The surface this nanobody covers is made mostly of loops, with a methionine contributed by a strand. It belongs to a bacterial thioesterase domain-containing protein.

Target sequence: MNEYIHKVKYYECDRMGITHHSNYIRIMEEARVDMLDRLGYGFEKMEAEGVVSPVMEVKCQYRKPTTFQDEIRVEIHLKAVSVFKFTYGYIGRKGDDIVFTGESTHCLTENGRPLKLRERYPKLFVTD

Starting nanobody: EVQLVESGGGLVQAGGSLRLSCVASGIGASLDFMAWYRQPPGNERDWVATIIFGAVSYADSVKGRFTVSRDNAKNTLYLQMNSLEPEDTATYYCWDILGEIWGQGTLVTVSS

A model of the two together, with the target as the first chain:
Amino acid sequence: MNEYIHKVKYYECDRMGITHHSNYIRIMEEARVDMLDRLGYGFEKMEAEGVVSPVMEVKCQYRKPTTFQDEIRVEIHLKAVSVFKFTYGYIGRKGDDIVFTGESTHCLTENGRPLKLRERYPKLFVTD
Amino acid sequence: EVQLVESGGGLVQAGGSLRLSCVASGIGASLDFMAWYRQPPGNERDWVATIIFGAVSYADSVKGRFTVSRDNAKNTLYLQMNSLEPEDTATYYCWDILGEIWGQGTLVTVSS
């Protein structure tokens, strides 16, 4: 299970004391970076090879509010794959409650040339 | 859904120029994640250029001779091809990376 734990920081909350909606997009990025690092596909290594992964689209649904010091467990999974495009799905939980869900859609390029994800990064397709 | 239509192909003498157009239509059509490919006769499609958020990259074989531009008001991607060589003869396709949609292609023939 690809799981990332985010503890909500004081500065992430708005005046009402709940996590500002924009920070869930940052939390999704943290989970993605963490997963890629664990697979040996860290951004530092990719960038040294001339590989860039633009974010093309992000969707987020806010199910329940969170606040300072809440621990959000974020599960990330590869939701959809085609030849040059792929989508991650995200589920964020506090205890048994789903607090947010999201998706991000990406491509990969190597020095501008679109890459085929399955051929270049096969460990993303190992389900465990 | 997004549709792509290429135009501007034709017969041109070596050393000449052509400008190809790719018109994107449909709800959600965007020119932010596009590429040009070409398929020479009897060969596989080969990458020509990519535009991602206005940043353009070119294959080495066309760098300095081809220029990608766009007109967002017309939802049109352009490929300006200068100093054409017979080896540039191919069917040219635009490709929407996000939608994974190919156009139908436009034929460019460069004569000696």
């Amino acid at each position: 299970m690809n799981e990332y734990i985010h503890k909500v920081k004081y500065y992430e909350c708005d005046r009402m004391g709940i996590t500002h909606h924009s920070n869930y997009i940052r939390i999704m990025e943290e989970a993605r970076v963490d997963m890629l690092d664990r697979l040996g596909y860290g951004f530092e290594k990719m960038e040294a090879e001339g590989v860039v992964s633009p974010v093309m689209e992000v969707k987020c649904q806010y199910r329940k509010p969170t606040t300072f010091q809440d621990e959000i467990r974020v599960e990330i999974h590869l939701k959809a794959v085609s030849v040059f495009k792929f989508t991650y799905g995200y589920i964020g939980r506090k205890g048994d409650d789903i607090v947010f869900t999201g998706e991000s859609t990406h491509c990969l390029t190597e020095n501008g040339r679109p890459l085929k994800l399955r051929e270049r990064y096969p460990k993303l397709f190992v389900t465990d | 859904e997004v549709q792509l239509v290429e135009s501007g192909g034709g017969l041109v003498q070596a050393g000449g120029s052509l400008r190809l157009s790719c018109v994107a239509s449909g709800i959600g059509a965007s020119l932010d994640f596009m590429a040009w490919y070409r398929q020479p006769p009897g060969n596989e499609r080969d990458w020509v250029a990519t535009i991602i958020f206005g940043a353009v990259s070119y294959a080495d074989s066309v760098k300095g001779r081809f220029t990608v531009s766009r007109d967002n008001a017309k939802n049109t991607l352009y490929l300006q091809m200068n100093s054409l060589e017979p080896e540039d003869t191919a069917t040219y396709y635009c490709w929407d990376i996000l939608g994974e949609i190919w156009g139908q292609g436009t034929l460019v023939t460069v004569s000696s």

Numbering runs sequentially along each chain, with no antibody scheme. The structures here are predicted, and every verdict on binding is computed from their interfaces rather than measured.

At the start, the binder's CDR1 touches target Met56, while CDR2 meets target Pro54 and Gly112. CDR3 reaches target Met56, Cys107 and the loop from Ser82 to Lys85, and the framework lies against the target's Gly112 to Pro114 loop. Each design is made from and compared with the baseline, the best design so far.

## Two neighbours of a methionine

Which way does binding move with F33Y and L98A? It is predicted to stay about level, so the baseline stands. In CDR1, Tyr33 rests on target Met56 as phenylalanine did. In CDR3, Ala98 keeps the backbone hydrogen bond to target Lys85, which needs no long side chain, though both it and binder Ile97 lose touch with Met56.

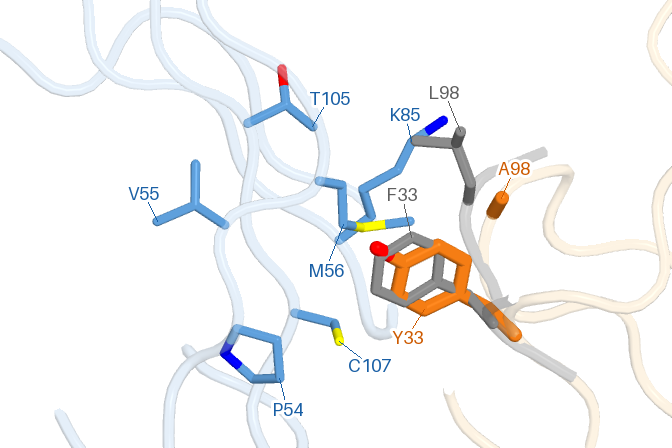
F33Y and L98A near target Met56 and Lys85, with old side chains gray, new ones orange and target residues blue. These views use one predicted model apiece and draw its polar contacts as dashes; some don't hold up in repeat predictions, and the text doesn't count them.

## Ser57 and Glu100

Suppose the binder carries S57N and E100L: what happens? Predicted binding weakens sharply, and neither substitution is kept. Ser57 in CDR2 ordinarily touches target Gly112, while Glu100 in CDR3 hydrogen-bonds to target Ser82 and the Phe84 backbone. Leucine's side chain cannot make those bonds, a plausible cause, but no reliable complex emerges and the two effects cannot be separated.

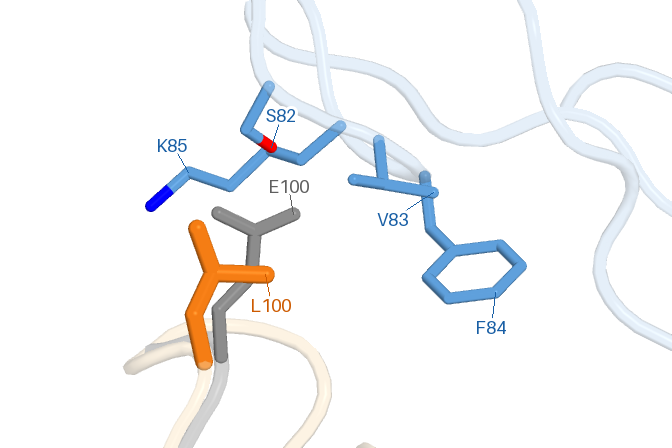
E100L beside target Ser82, Val83, Phe84 and Lys85.

## Thr50 and Ile97

Are T50H and I97M together helpful or harmful? Very harmful, by prediction, so the baseline holds. Thr50 in CDR2 hydrogen-bonds to the backbone of target Gly112, and Ile97 in CDR3 lies against target Met56 and Cys107. With both replaced, the binder cannot be placed with confidence, and either substitution could be responsible.

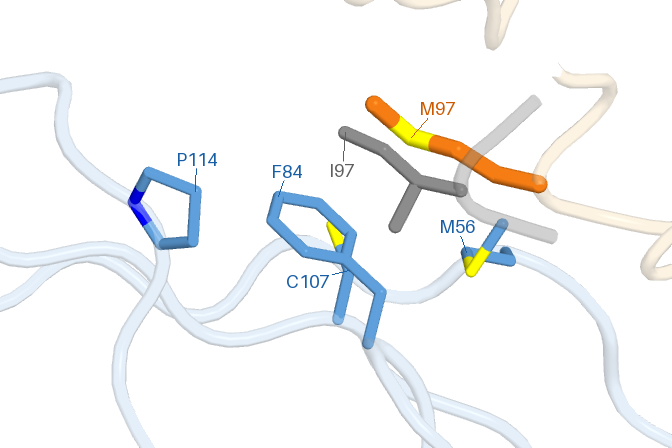
I97M among target Met56, Phe84, Cys107 and Pro114.

## Tryptophan at 100

In which direction does E100W alone take binding? Steeply downward in the prediction, and it is dropped. There is no dependable structure to inspect, but a bulky indole probably cannot replace a carboxylate that accepts hydrogen bonds from target Ser82 and the Phe84 backbone.

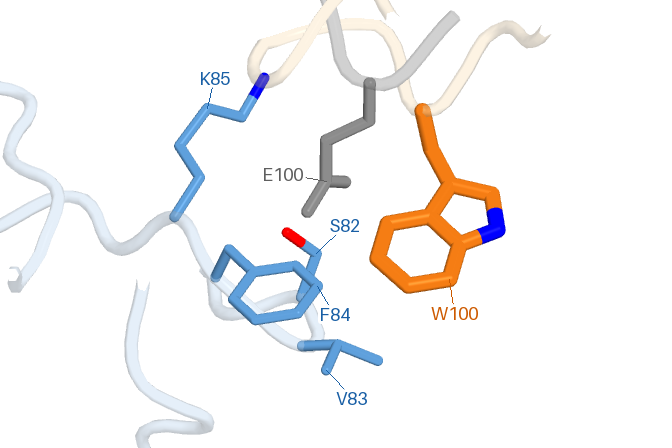
E100W with the target loop from Ser82 to Lys85.

## Tyrosine at 50

What would T50Y do on its own? Binding is expected to weaken greatly, so threonine stays. The binder finds no convincing position. Tyrosine also has a hydroxyl, but carries it beyond a large ring, probably too far out to reproduce the bond to target Gly112.

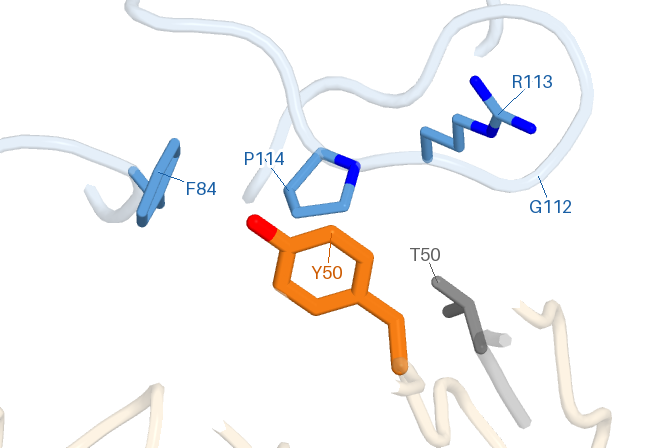
T50Y near target Phe84, Gly112, Arg113 and Pro114.

## Phe53 and Leu98

Do F53L and L98R help or harm the complex? They help predicted binding, and both enter the baseline. Arg98 retains leucine's contact with target Met56 and its backbone bond to target Lys85, and adds a hydrogen bond to the Met56 backbone. Arginine suits such a spot, having a hydrocarbon stem and a tip rich in hydrogen-bond donors.

In CDR2, Phe53 only grazed target Val55, and Leu53 has no lasting contact. The salt bridge from binder Asp46 to target Arg113 disappears. Arg98 is a plausible source of the gain, though this pair does not isolate it.

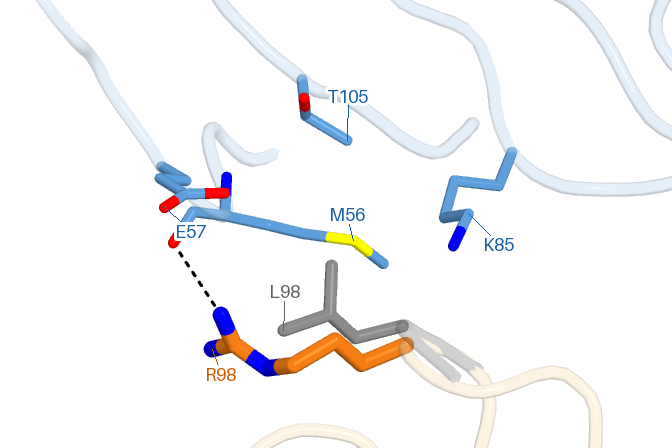
L98R with target Met56, Glu57, Lys85 and Thr105.

## Lysine at 97

How does binding shift with I97K? It deteriorates severely in the model, and the baseline is unchanged. Isoleucine sits against target Met56 and Cys107, whereas the lysine design has no trustworthy placement. Burying a charge among those largely nonpolar side chains is probably costly.

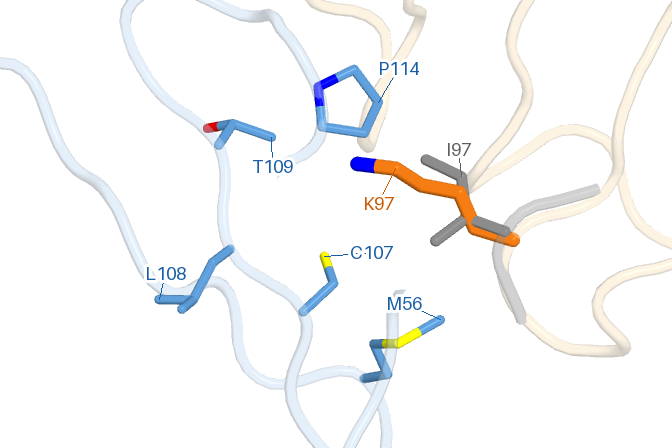
I97K near target Met56, Cys107 and Pro114.

## Phe33 and Glu100

If F33I and E100H arrive together, what follows? Computed binding falls a long way, and both are discarded. The pair removes the ring on target Met56 and the carboxylate at the target's Ser82 loop, where baseline Glu100 now also bonds to the Val83 backbone. No clear binding arrangement remains. E100W makes the loss of glutamate a suspect, but F33I may contribute.

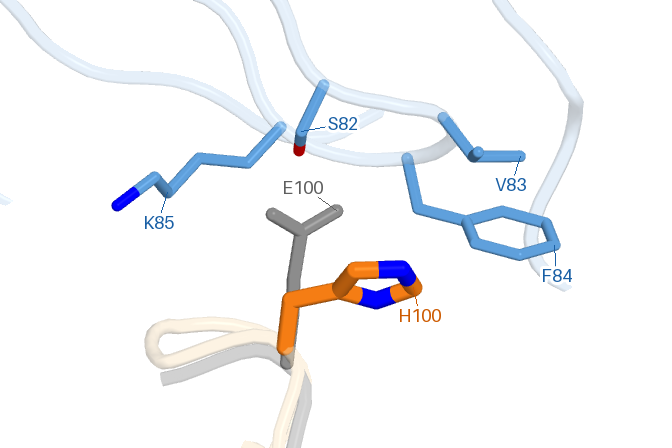
E100H alongside target Ser82, Val83, Phe84 and Lys85.

## Alanine at 52

Is I52A a help or a hindrance? A hindrance: predicted binding is weaker, so isoleucine remains. This CDR2 residue leans on target Pro54, while alanine makes no consistent contact. A lone methyl group appears too short to reach the proline ring.

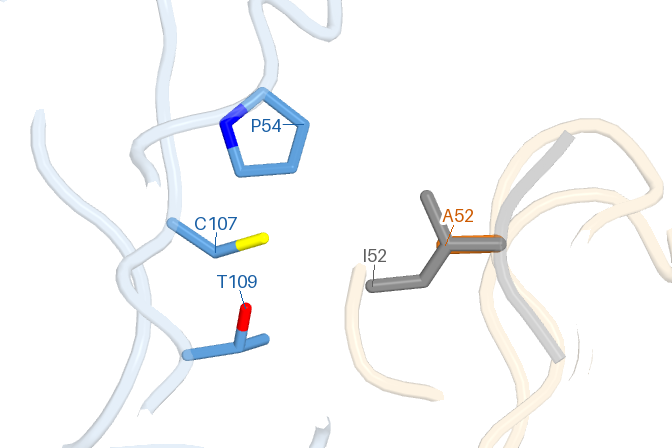
I52A near target Pro54, Cys107 and Thr109.

## Methionine at 97

Which way does I97M move binding by itself? Predicted binding improves, and Met97 joins the baseline. It keeps the contact with target Cys107 and exchanges target Met56 for Pro114, although binder Glu100 loses its bond to target Val83. A flexible, unbranched, uncharged chain may fit this patch better. In hindsight, T50H looks the likelier cause of the earlier pair's decline.

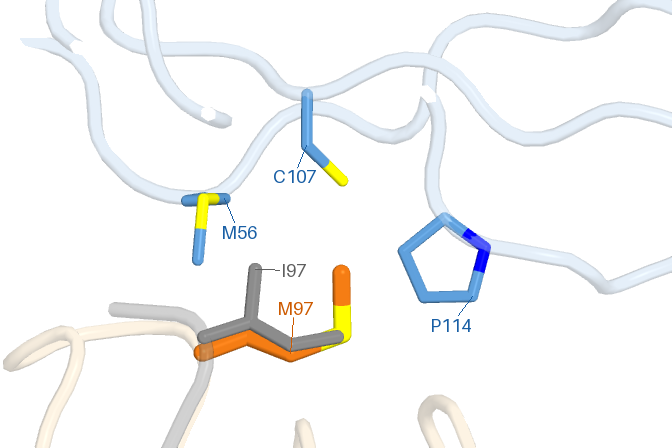
I97M with target Met56, Cys107 and Pro114.

## Leucine at 95

Suppose W95L is introduced: how does binding respond? It is expected to improve, and this design becomes the baseline. In CDR3, Trp95 touched target Phe84 and Pro114, and leucine keeps only Phe84. Meanwhile, binder Phe33 reaches target Cys107. Binder Glu100 settles against target Ser82 and regains its bond to the Val83 backbone, while ceasing to press on Lys85. The smaller side chain may let its neighbours seat more closely.

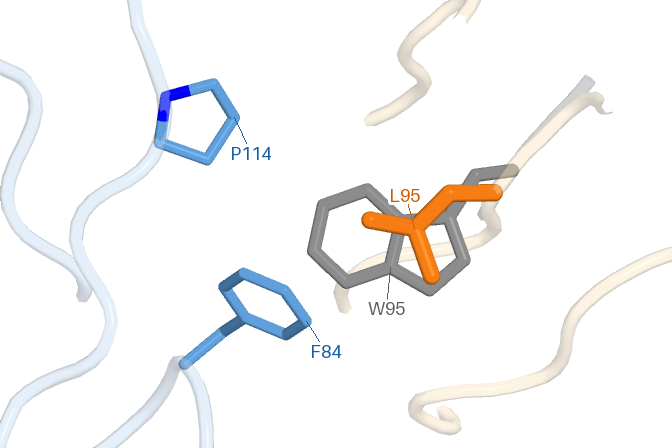
W95L beside target Phe84 and Pro114.

## Leu95 and Glu100

Are L95W and E100Q good or bad for the complex? Predicted binding is much poorer, and neither is retained. Trp95 still meets target Phe84, but Gln100 keeps only the bond to target Ser82, losing glutamate's packing and its bonds to the backbone of Val83, Phe84 and Lys85. Binder Phe33 also leaves target Cys107, and binder Trp102 leaves target Phe84.

Restoring tryptophan undoes a gain, so glutamine cannot take all the blame. Still, an amide replaces one accepting oxygen with a donor, which would suit a row of backbone NH groups poorly.

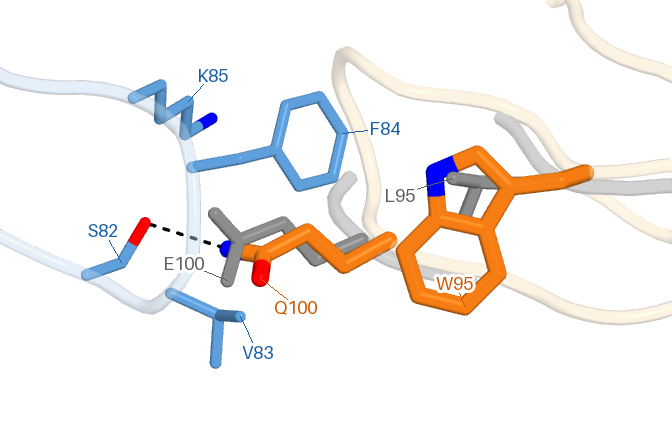
L95W and E100Q by the target loop from Ser82 to Lys85.

## Thr50 and Ser57

Where do T50I and S57D send binding? Far downward, as modelled, so the baseline stays. Ile50 gives up the hydrogen bond to target Gly112 and contacts target Phe84 and Pro114. Asp57 leaves Gly112 for Pro114 and a salt bridge with target Arg113.

The whole binder shifts: its framework Trp47 moves off the target's Gly112 to Pro114 loop onto Phe84 and Lys116, and its Ile52 meets target Cys107. The new contacts apparently do not repay the loss of the original seating.

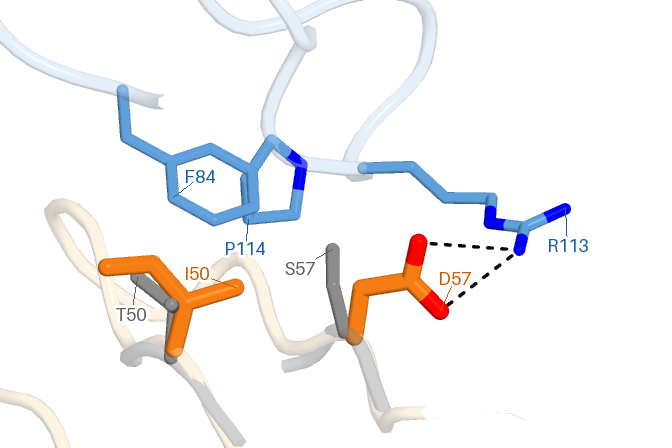
T50I and S57D near target Phe84, Arg113 and Pro114, with the old binder laid onto the new pose.

## Asparagine at 50

What would become of binding with T50N? It is predicted to weaken, and Thr50 is kept. Asparagine preserves the hydrogen bond to the target Gly112 backbone and even adds contact with target Pro114, so the contacts do not explain the decline.

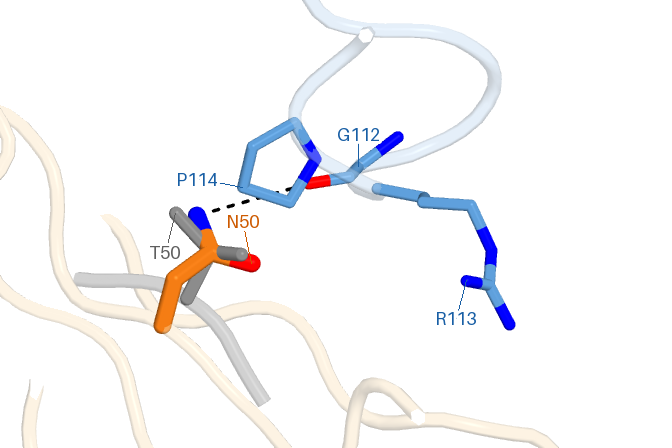
T50N with target Gly112, Arg113 and Pro114.

## Lysine at 50

Does T50K benefit or damage the complex? The predicted damage is large, and the substitution is set aside. No credible bound structure results. A long, charged chain probably fits badly where compact threonine bonds to target Gly112, and the positive charge of nearby target Arg113 may add repulsion.

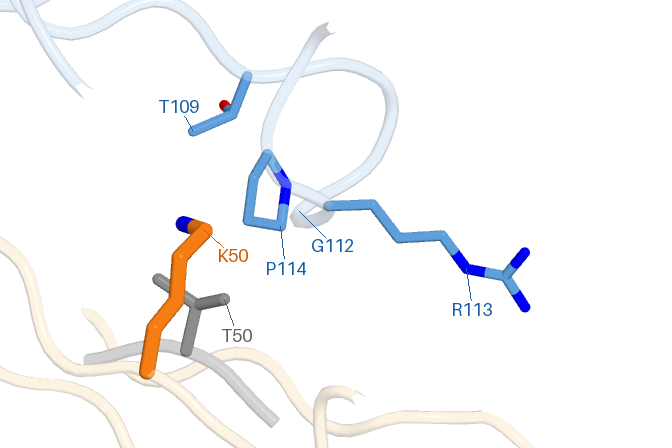
T50K near target Thr109, Gly112, Arg113 and Pro114.

## Threonine at 57

Does S57T move binding up or down? Neither, to any clear degree in the prediction, so the baseline keeps serine. Both small hydroxyl residues rest against target Gly112, and the extra methyl group seems to be tolerated without adding anything.

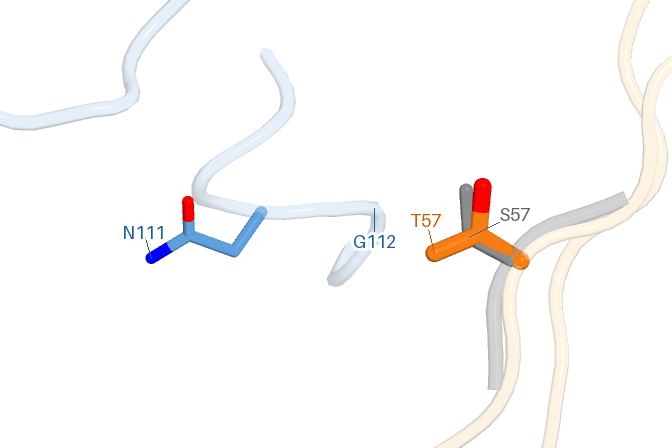
S57T beside target Asn111 and Gly112.

## Isoleucine at 33

Suppose F33I is made alone: what happens? Modelled binding weakens, and phenylalanine stays. Its ring spans target Met56 and Cys107, whereas isoleucine reaches only Met56. Both side chains are hydrophobic, so reach and shape probably make the difference.

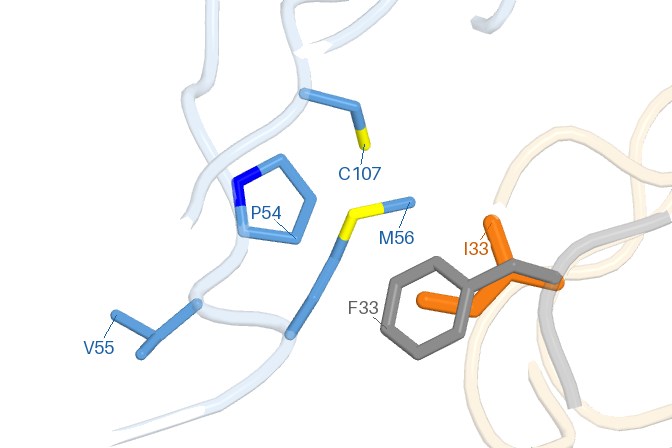
F33I among target Pro54, Val55, Met56 and Cys107.

## What the target asks of a binder

The best design carries F53L, W95L, I97M and L98R. It is predicted to bind far better than the starting nanobody, with a confidently modelled interface.

Final sequence: EVQLVESGGGLVQAGGSLRLSCVASGIGASLDFMAWYRQPPGNERDWVATIILGAVSYADSVKGRFTVSRDNAKNTLYLQMNSLEPEDTATYYCLDMRGEIWGQGTLVTVSS

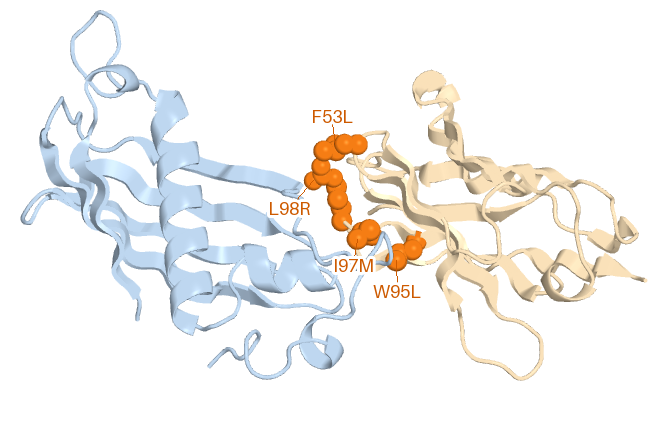
The whole final complex, with the target pale blue, the binder pale orange and side chains that differ from the start as orange spheres.

The predictions favor hydrogen bonds to the target's backbone at three binder positions. Glu100 engages the target's Ser82 to Lys85 loop, and every design replacing it fares much worse. Compact Thr50 bonds to target Gly112 and outperforms each alternative tried. Arg98 both covers target Met56 and bonds to its backbone, although its benefit is seen only alongside F53L.

Between these anchors, they favor nonpolar side chains of fitting shape: a ring at 33 across target Met56 and Cys107, isoleucine at 52 on target Pro54, leucine rather than tryptophan at 95 on target Phe84, and methionine at 97 against target Cys107 and Pro114. Binder Trp47, never substituted here, covers the target's Gly112 to Pro114 loop, and either serine or threonine serves at 57.

For stronger predicted binding, avoid removing the carboxylate at 100, putting a large side chain at 50, placing a positive charge at 97 or trimming 52 to alanine.